Designing a minibinder against a DUF2480 family protein

How can a helical binder grip a surface made mostly of loops, where greasy side chains lie among charged groups and exposed backbone? This site on a DUF2480 family protein from Bacteroidota poses that problem, since covering nonpolar atoms can also cut their polar neighbours off from water. Every structure and binding effect described here is predicted by computer, not measured.

Target sequence: MEDIVNRVAESGIITIDLEKFYPSQEIAVLDLKDLLFMEMLLKEKEFREKLETIDWSTYNGKIVAVYCSTDAIIPMWAFMLLSSKLSGFAADIYFGNKSIAIEKAIEKNMLSINVHDYKDKRVVVKGCGDVEIPPAAFLMISNKLIPVVKSLMYGEPCSTVPVYKQKK

Starting binder sequence: GLTEKERAMRRINEFFGGAYEEAYRQVKGNIKRREAKLAKLPPDDPEAIRIRKELALLYEFLRHLEIIFN

Modelled complex:
Amino acid sequence: MEDIVNRVAESGIITIDLEKFYPSQEIAVLDLKDLLFMEMLLKEKEFREKLETIDWSTYNGKIVAVYCSTDAIIPMWAFMLLSSKLSGFAADIYFGNKSIAIEKAIEKNMLSINVHDYKDKRVVVKGCGDVEIPPAAFLMISNKLIPVVKSLMYGEPCSTVPVYKQKK
Amino acid sequence: GLTEKERAMRRINEFFGGAYEEAYRQVKGNIKRREAKLAKLPPDDPEAIRIRKELALLYEFLRHLEIIFN
Repeated sequence: MEDIVNRVAESGIITIDLEKFYPSQEIAVLDLKDLLFMEMLLKEKEFREKLETIDWSTYNGKIVAVYCSTDAIIPMWAFMLLSSKLSGFAADIYFGNKSIAIEKAIEKNMLSINVHDYKDKRVVVKGCGDVEIPPAAFLMISNKLIPVVKSLMYGEPCSTVPVYKQKK
Repeated sequence: GLTEKERAMRRINEFFGGAYEEAYRQVKGNIKRREAKLAKLPPDDPEAIRIRKELALLYEFLRHLEIIFN
């Protein structure tokens, strides 16, 4: 009984579902447009005053996407100030729209991958499903695994596309 | 009274909080980018009208920044 389970585990085929790296946190968007003069410029005093009226605890546990939907001129210290207000509440802070924040969160979650678990294994990468997995995740998983795997494939267990095979 | 340089610095401070080197780089880059966009638009396009208002303010900032650095 244990031998059968060990032989299955020793088959050398592992499937990685990239959807499991999709962030579980709510994504909140903070658009700087609403904090600007003429939707273009930041007035320092007014900006600082407006930041003091925001209830930052509403960002607790969320991934925050910070961006500006207008073509505005924002000094870099303003981003540092925003980060200081979000610190202690937000789970993570990324510059960009919601799609970019999700992509960065997936990449951060993929840092948990222990590549040595895949040494000399035949690996199938899947990412099709209920959520859209960005191309960056497929680039990242391939770059991480190619140095250690026997082979890398894309697809489903019964319908794969070969990507890489280790030379003997 | 305030010197010409001090008046220019106060105007830039209102928006850039004393980050004069950053302001200079950003203002110049944003003028260039807006002028390029404007050149591709019909003169009466609502976006062209908005860009001209933005450029007027950026040209004011550039005058002040040139006083500060020159």

The binder has 70 residues and three helices. At the start, helix 1 lays Phe15 against target Phe37, Leu41 and Lys43, and Phe16 against target Ile73. Helix 2 follows the target from Asp71 to Met76, while helix 3 covers target Met40 and Leu41. Each design is built from, and compared with, the best so far, called the working design. Residues belong to the binder unless marked as the target's.

Q: What does E14Q+E54Q do?

A: It ranks worse. Gln14 keeps the backbone hydrogen bond to target Glu44 but loses Glu14's salt bridge to target Lys43. Gln54 stays on target Met40 and adds a hydrogen bond to the backbone of target Met38, while Leu58 leaves target Ile73. The lost charge pairing may outweigh the new bond.

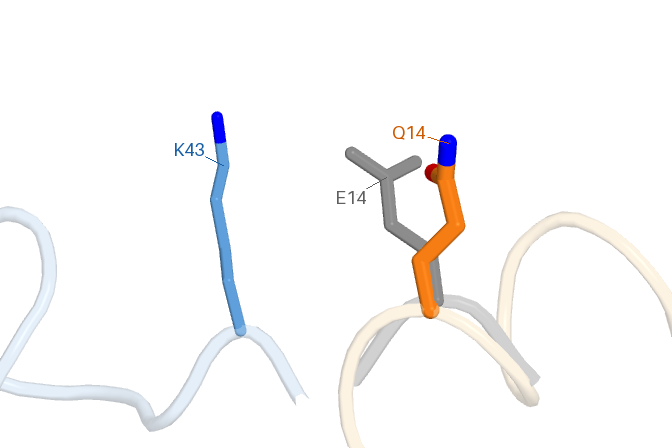
E14Q beside target Lys43, with the old side chain gray, the new one orange and target residues blue. The close-ups each come from a single predicted structure, whose polar contacts are dashed; some don't hold up in repeat predictions, and the text doesn't count them.

Q: How does R33A+L57A+L58M fare?

A: Far worse, with no reliable placement on the target. Previously Arg33 paired with target Asp71, Leu57 covered target Leu41, and Leu58 met target Met40 and Ile73. Stripping away a charge and nonpolar bulk together plausibly removes too much support.

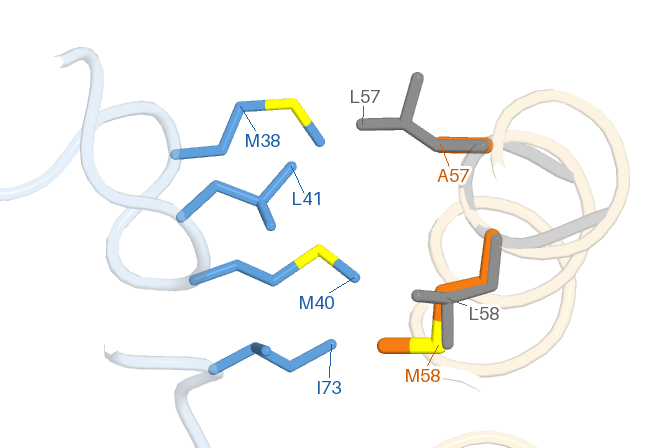
L58M and L57A, overlaid on the earlier pose, near target Met38, Met40, Leu41 and Ile73.

Q: What comes of A23T+P42E+L57I?

A: This ranks better and becomes the working design. Ile57 meets target Met38, where leucine met target Leu41. Thr23 newly grazes target Ile73, and position 42 stays off the interface. Val27 reaches target Ile73 and Phe16 reaches target Pro75. Glu14 loses its salt bridge, and the backbone bond to target Glu44 passes from Glu14 to Phe15. Broader nonpolar contact may explain the gain, though no substitution can be singled out.

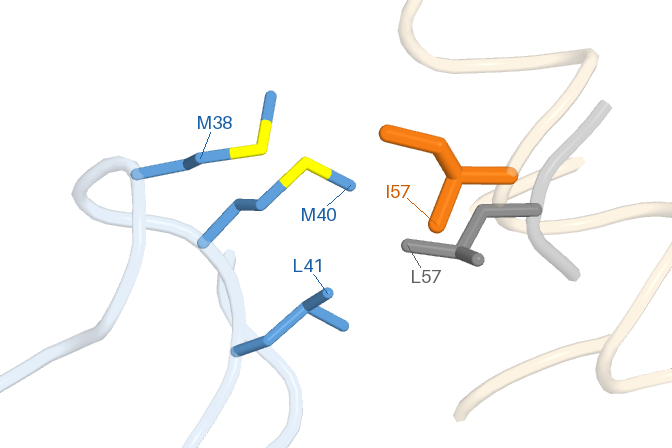
L57I with target Met38, Met40 and Leu41.

Q: Where does A19V+T23Q land?

A: It ranks worse. Val19 rests against target Trp77, which alanine only brushed. Gln23 lies on target Pro75, whereas threonine skimmed target Ile73, and Val27 loses that isoleucine too. Glu14 regains its salt bridge, but thinner coverage of target Ile73 may cost more.

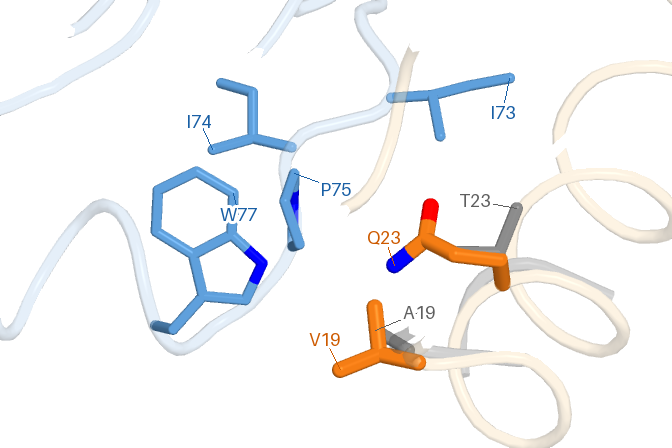
A19V and T23Q with target Ile73, Ile74, Pro75 and Trp77.

Q: What about I12L+A19S+Q26R?

A: The design ranks far worse, and its binding geometry is uncertain. Ile12 had no lasting contact and Ala19 only faint ones, but Gln26 lay on target Ile73 and hydrogen-bonded to the backbone of target Ile74. That makes Q26R the likeliest culprit.

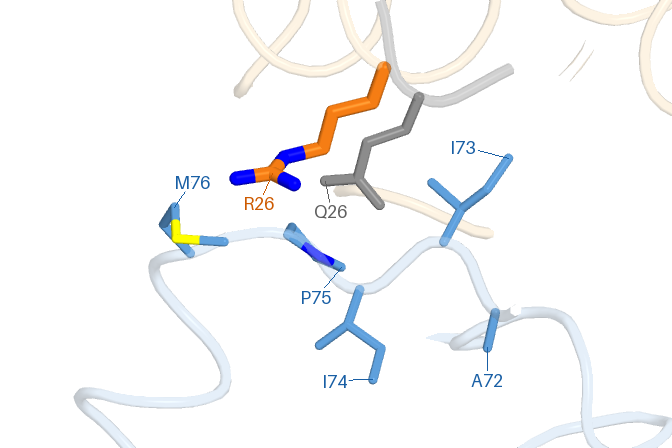
Q26R beside the target stretch from Ala72 to Met76.

Q: How does A19V+H64N compare?

A: It ranks better, and both substitutions are kept. Valine again turns a glancing touch on target Trp77 into real packing, as suits a nonpolar side chain beside an indole ring, and Glu14 recovers its salt bridge to target Lys43. Position 64 has no steady contact either way, though it could act indirectly. The earlier setback with A19V now points toward T23Q.

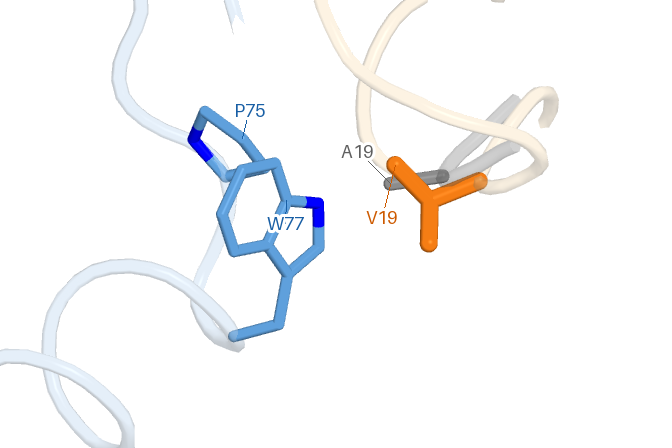
A19V with target Pro75 and Trp77.

Q: What happens with F15Q+Q26Y+R33E?

A: A far worse ranking follows, without a dependable model of the complex. Gln15 removes the ring that sat among target Phe37, Leu41 and Lys43. Tyr26 replaces the amide bonded to target Ile74, and Glu33 puts a negative charge where arginine paired with target Asp71. Any of these could be damaging.

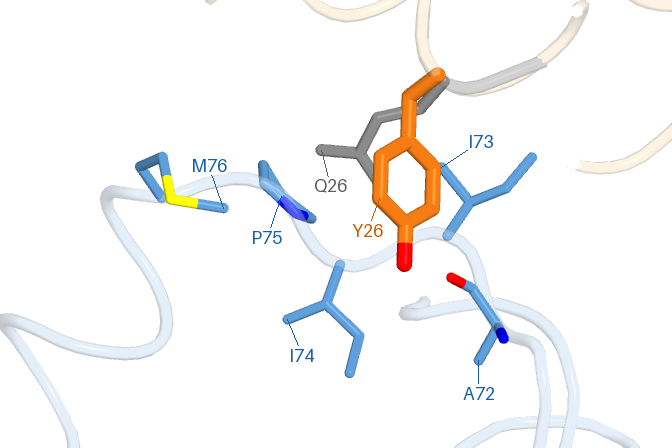
Q26Y, overlaid on the earlier pose, beside target Ala72 to Met76.

Q: And E22F+N30R?

A: It ranks far worse. Arg30 keeps Asn30's contact with target Ile73, adding a salt bridge to target Asp71 and a bond to the backbone of target Ala72. Phe22 covers target Ile74, Pro75 and Met76, but cannot make Glu22's hydrogen bond to that methionine's backbone. Gln26 also loses its bond to target Ile74. The added contacts apparently cannot replace these backbone bonds.

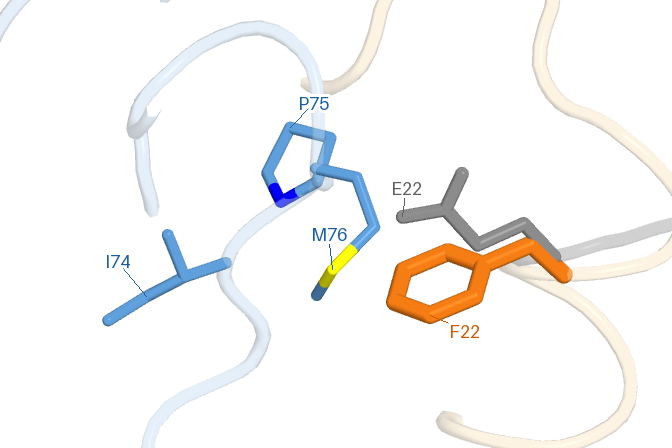
E22F with target Ile74, Pro75 and Met76.

Q: What is the effect of E22F+V27Y?

A: The result is far worse, and no trustworthy pose emerges. Glu22's hydrogen-bonding group is gone again, and tyrosine may be too large for the spot where Val27 met target Ile73.

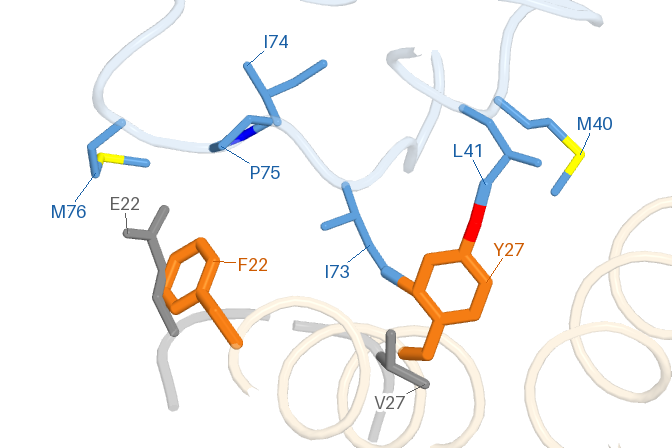
E22F and V27Y with target Met40, Leu41 and Ile73 to Met76.

Q: How does F61L+F69L turn out?

A: It ranks better and is carried forward. Leu61 sits on target Leu41 as phenylalanine did, and position 69 has no steady target contact before or after. Backbone groups of target Glu44 and Asp71 gain hydrogen bonds from Glu14 and Asn30, respectively. The helices may settle differently, but contacts at the substituted positions do not explain the gain.

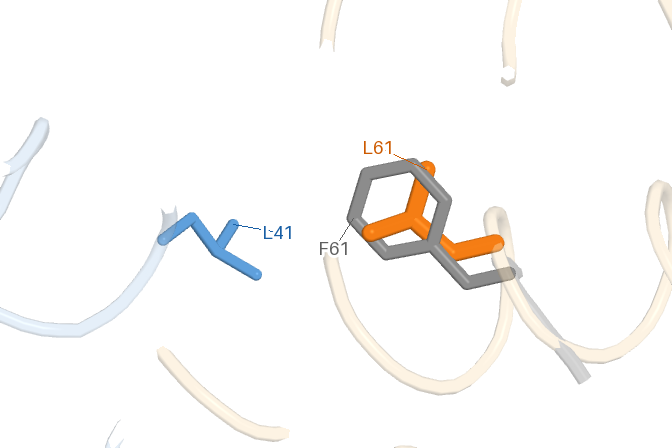
F61L beside target Leu41.

Q: What does G17R+E22I bring?

A: It ranks far worse and cannot be placed with confidence. Isoleucine has no polar group to continue Glu22's bond to target Met76. Gly17 only skimmed target Glu44, but its loop may need glycine's flexibility.

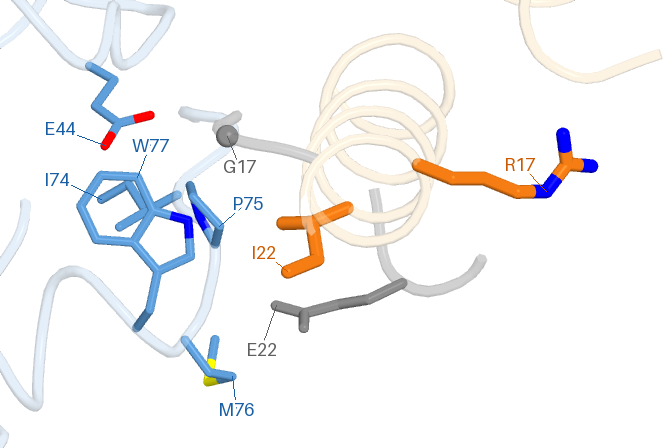
E22I and G17R, overlaid on the earlier pose, near target Glu44 and Ile74 to Trp77.

Q: Where does E22W+Q26F stand?

A: Far worse than the working design, with its position on the target unresolved. Aromatic rings replace the side chains that bonded to the backbone of target Met76 and Ile74, probably adding bulk where precise polar pairing is needed.

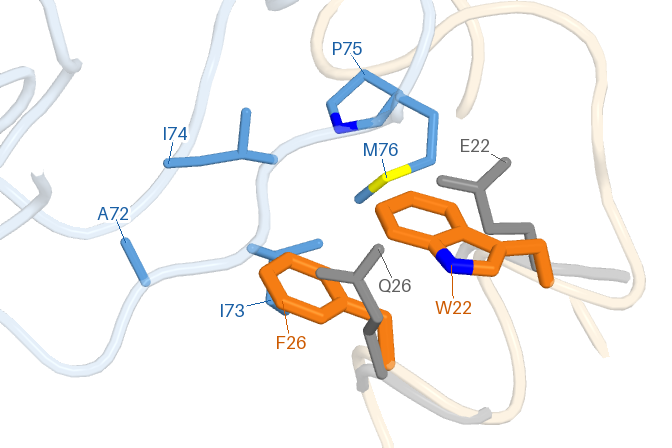
Q26F and E22W, overlaid on the earlier pose, beside target Ala72 to Met76.

Q: What follows from N13Q+E22D+L61F?

A: This design ranks far worse. Position 13 still grazes target Glu44, and position 61 still meets target Leu41. Asp22 keeps glutamate's charge but, one carbon shorter, only brushes target Pro75 and Met76 and loses the backbone bond. The recently gained bonds of Glu14 and Asn30 also go. Reach seems to matter at position 22, beyond charge alone.

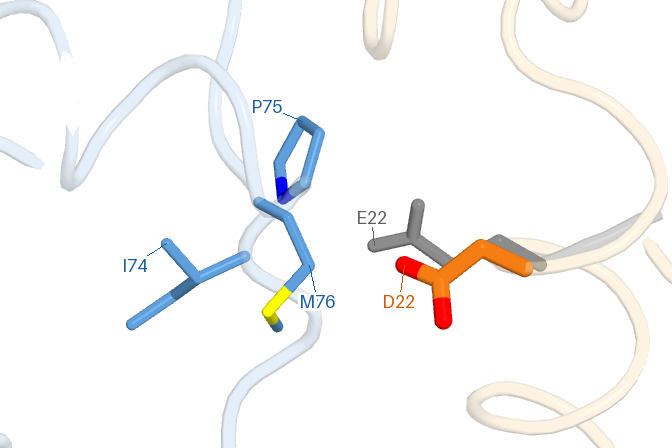
E22D with target Ile74, Pro75 and Met76.

Q: How about I51L+L61F?

A: It ranks about the same, so the working design stays. Position 51 remains off the interface, and phenylalanine covers target Leu41 as leucine does. Val19 firms up against target Trp77, while Asn30 loses its bond to target Asp71. Position 61 appears to accept either residue, which casts more suspicion on E22D in the previous design.

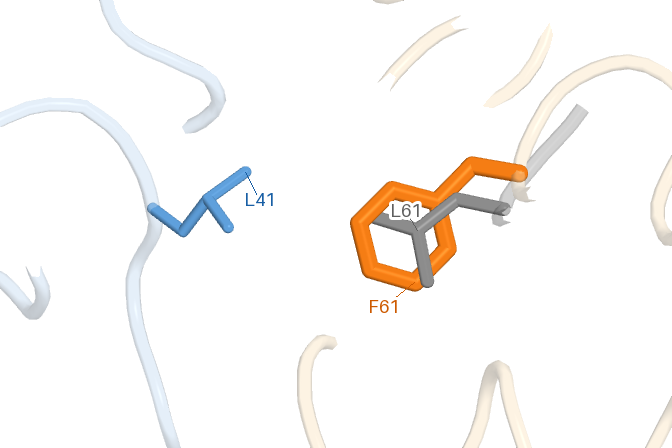
L61F beside target Leu41.

Q: What does V19F+R33Y do?

A: The ranking is far worse. Phe19 presses on target Trp77, which valine touches only lightly in the working design. Tyr33 trades arginine's salt bridge with target Asp71 for a hydrogen bond and packing, and Lys37 takes up the charge pairing. However, Phe15 and Glu22 lose their bonds to the target backbone, and Phe16 leaves target Pro75. The new rings may nudge the binder out of register.

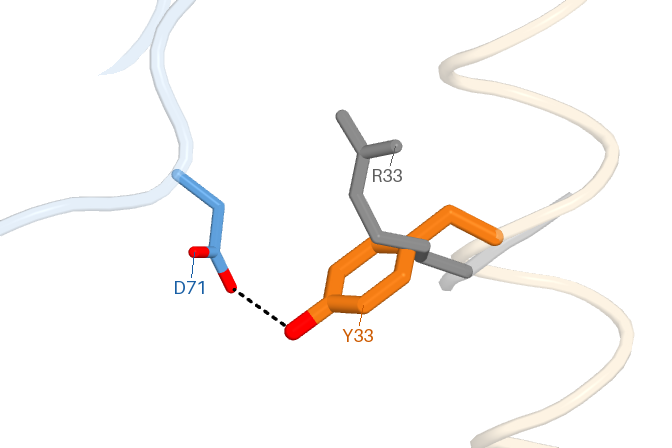
R33Y beside target Asp71.

Q: How does Q26R+L61F fare?

A: It comes out far worse. Arg26 preserves the bond to the backbone of target Ile74 but gives up glutamine's packing against target Ile73. Position 61 stays on target Leu41, and Phe15 loses its backbone bond to target Glu44. Since L61F was tolerated alongside I51L, the arginine is probably responsible.

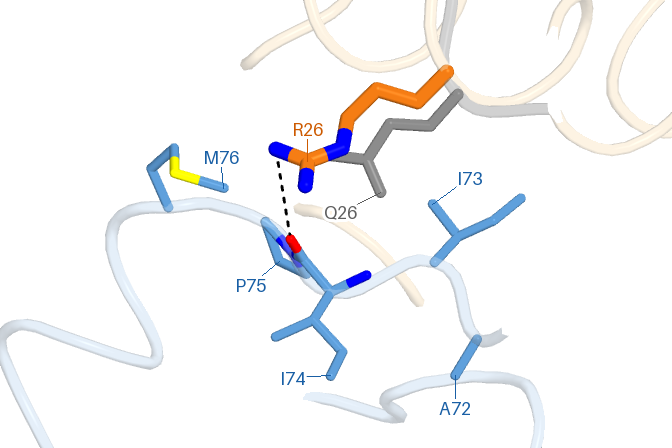
Q26R with target Ala72 to Met76.

Q: What comes of T23L+R33N?

A: It ranks far worse. Thr23 by now rests against target Ile73, which leucine hardly reaches. Short, neutral Asn33 loses arginine's pairing with target Asp71. The disturbance seems to spread, as Phe15 leaves target Phe37 and both Glu14 and Asn30 lose bonds to the target backbone.

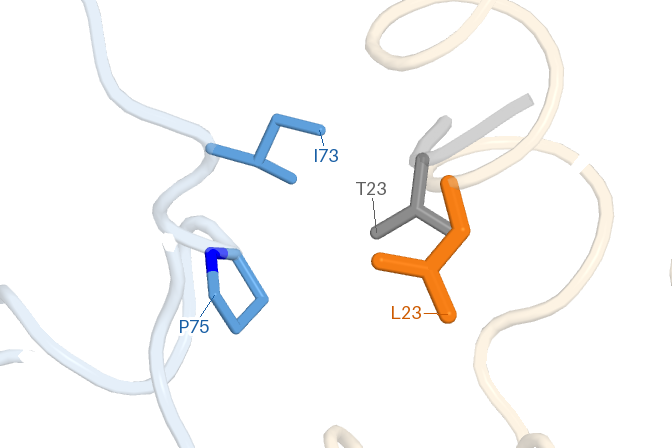
T23L with target Ile73 and Pro75.

Q: And I57V+L65F?

A: The ranking is essentially unchanged, and neither substitution is kept. Ile57 now only grazes target Leu41, whereas Val57 contacts target Met38 and Met40. Position 65 stays off the interface. Thr23 gains target Pro75 and Arg34 gains target Met40, but the extra packing brings no clear predicted benefit.

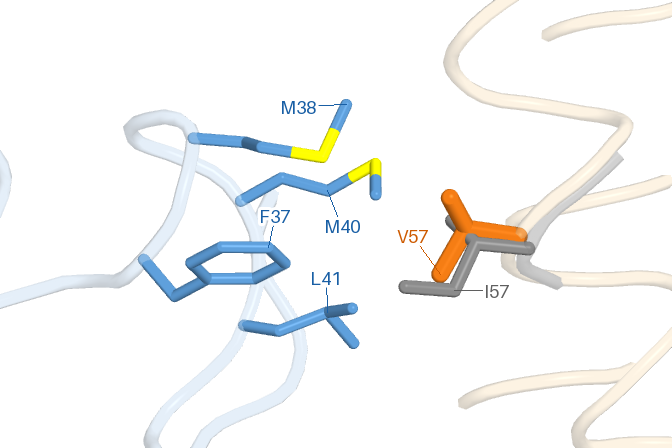
I57V with target Phe37, Met38, Met40 and Leu41.

Q: What happens with F16A+G17R?

A: It ranks far worse, with no credible bound arrangement. Phe16 spanned target Leu41, Ile73 and Pro75, which alanine's methyl group is too small to do. G17R also appeared in another far worse design, so the blame cannot be divided.

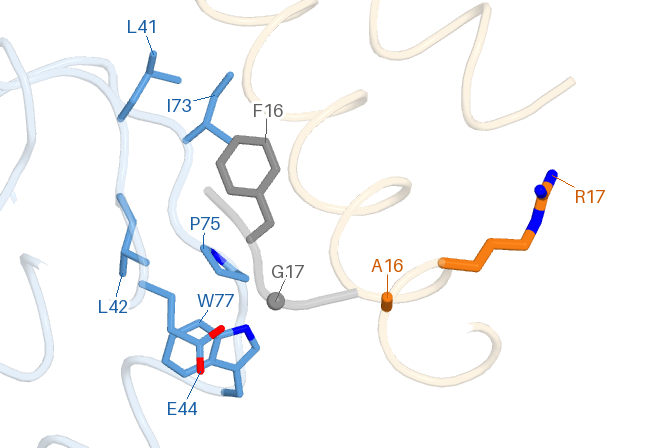
F16A and G17R, overlaid on the earlier pose, near target Leu41, Glu44, Ile73, Pro75 and Trp77.

The best design overall carries A19V+A23T+P42E+L57I+F61L+H64N+F69L. It ranks far better than the start, and its interface is predicted with confidence.

Final binder sequence: GLTEKERAMRRINEFFGGVYEETYRQVKGNIKRREAKLAKLEPDDPEAIRIRKELAILYELLRNLEIILN

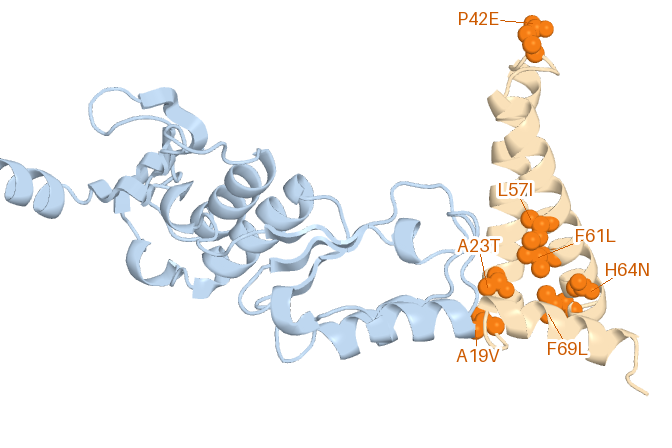
The final complex, with the target pale blue, the binder pale orange and side chains that differ from the start as orange spheres.

What does this target want from a binder? Substitutions always came in groups, so the lessons for single positions are inferences. The predictions favor an aromatic core, with Phe15 on target Phe37, Leu41 and Lys43, and Phe16 linking target Leu41 to target Ile73 and Pro75. Compact side chains suit its edges: Thr23 and Val27 at target Ile73, and Val19 near target Trp77. Helix 3 looks more forgiving, accepting leucine or phenylalanine at 61 and isoleucine or valine at 57.

The predictions also favor polar side chains of just the length to meet the target's backbone, with Glu22 bonding to target Met76 and Gln26 to target Ile74. Complementary charges flank the site, Glu14 facing target Lys43 and Arg33 facing target Asp71, whose backbone is held by Asn30 and Arg34. For predicted binding, avoid shortening Glu22 or making it nonpolar, enlarging Gln26, removing the flanking charges or core rings, and putting arginine in place of Gly17. Every design that ranks better leaves these residues intact and adjusts their surroundings.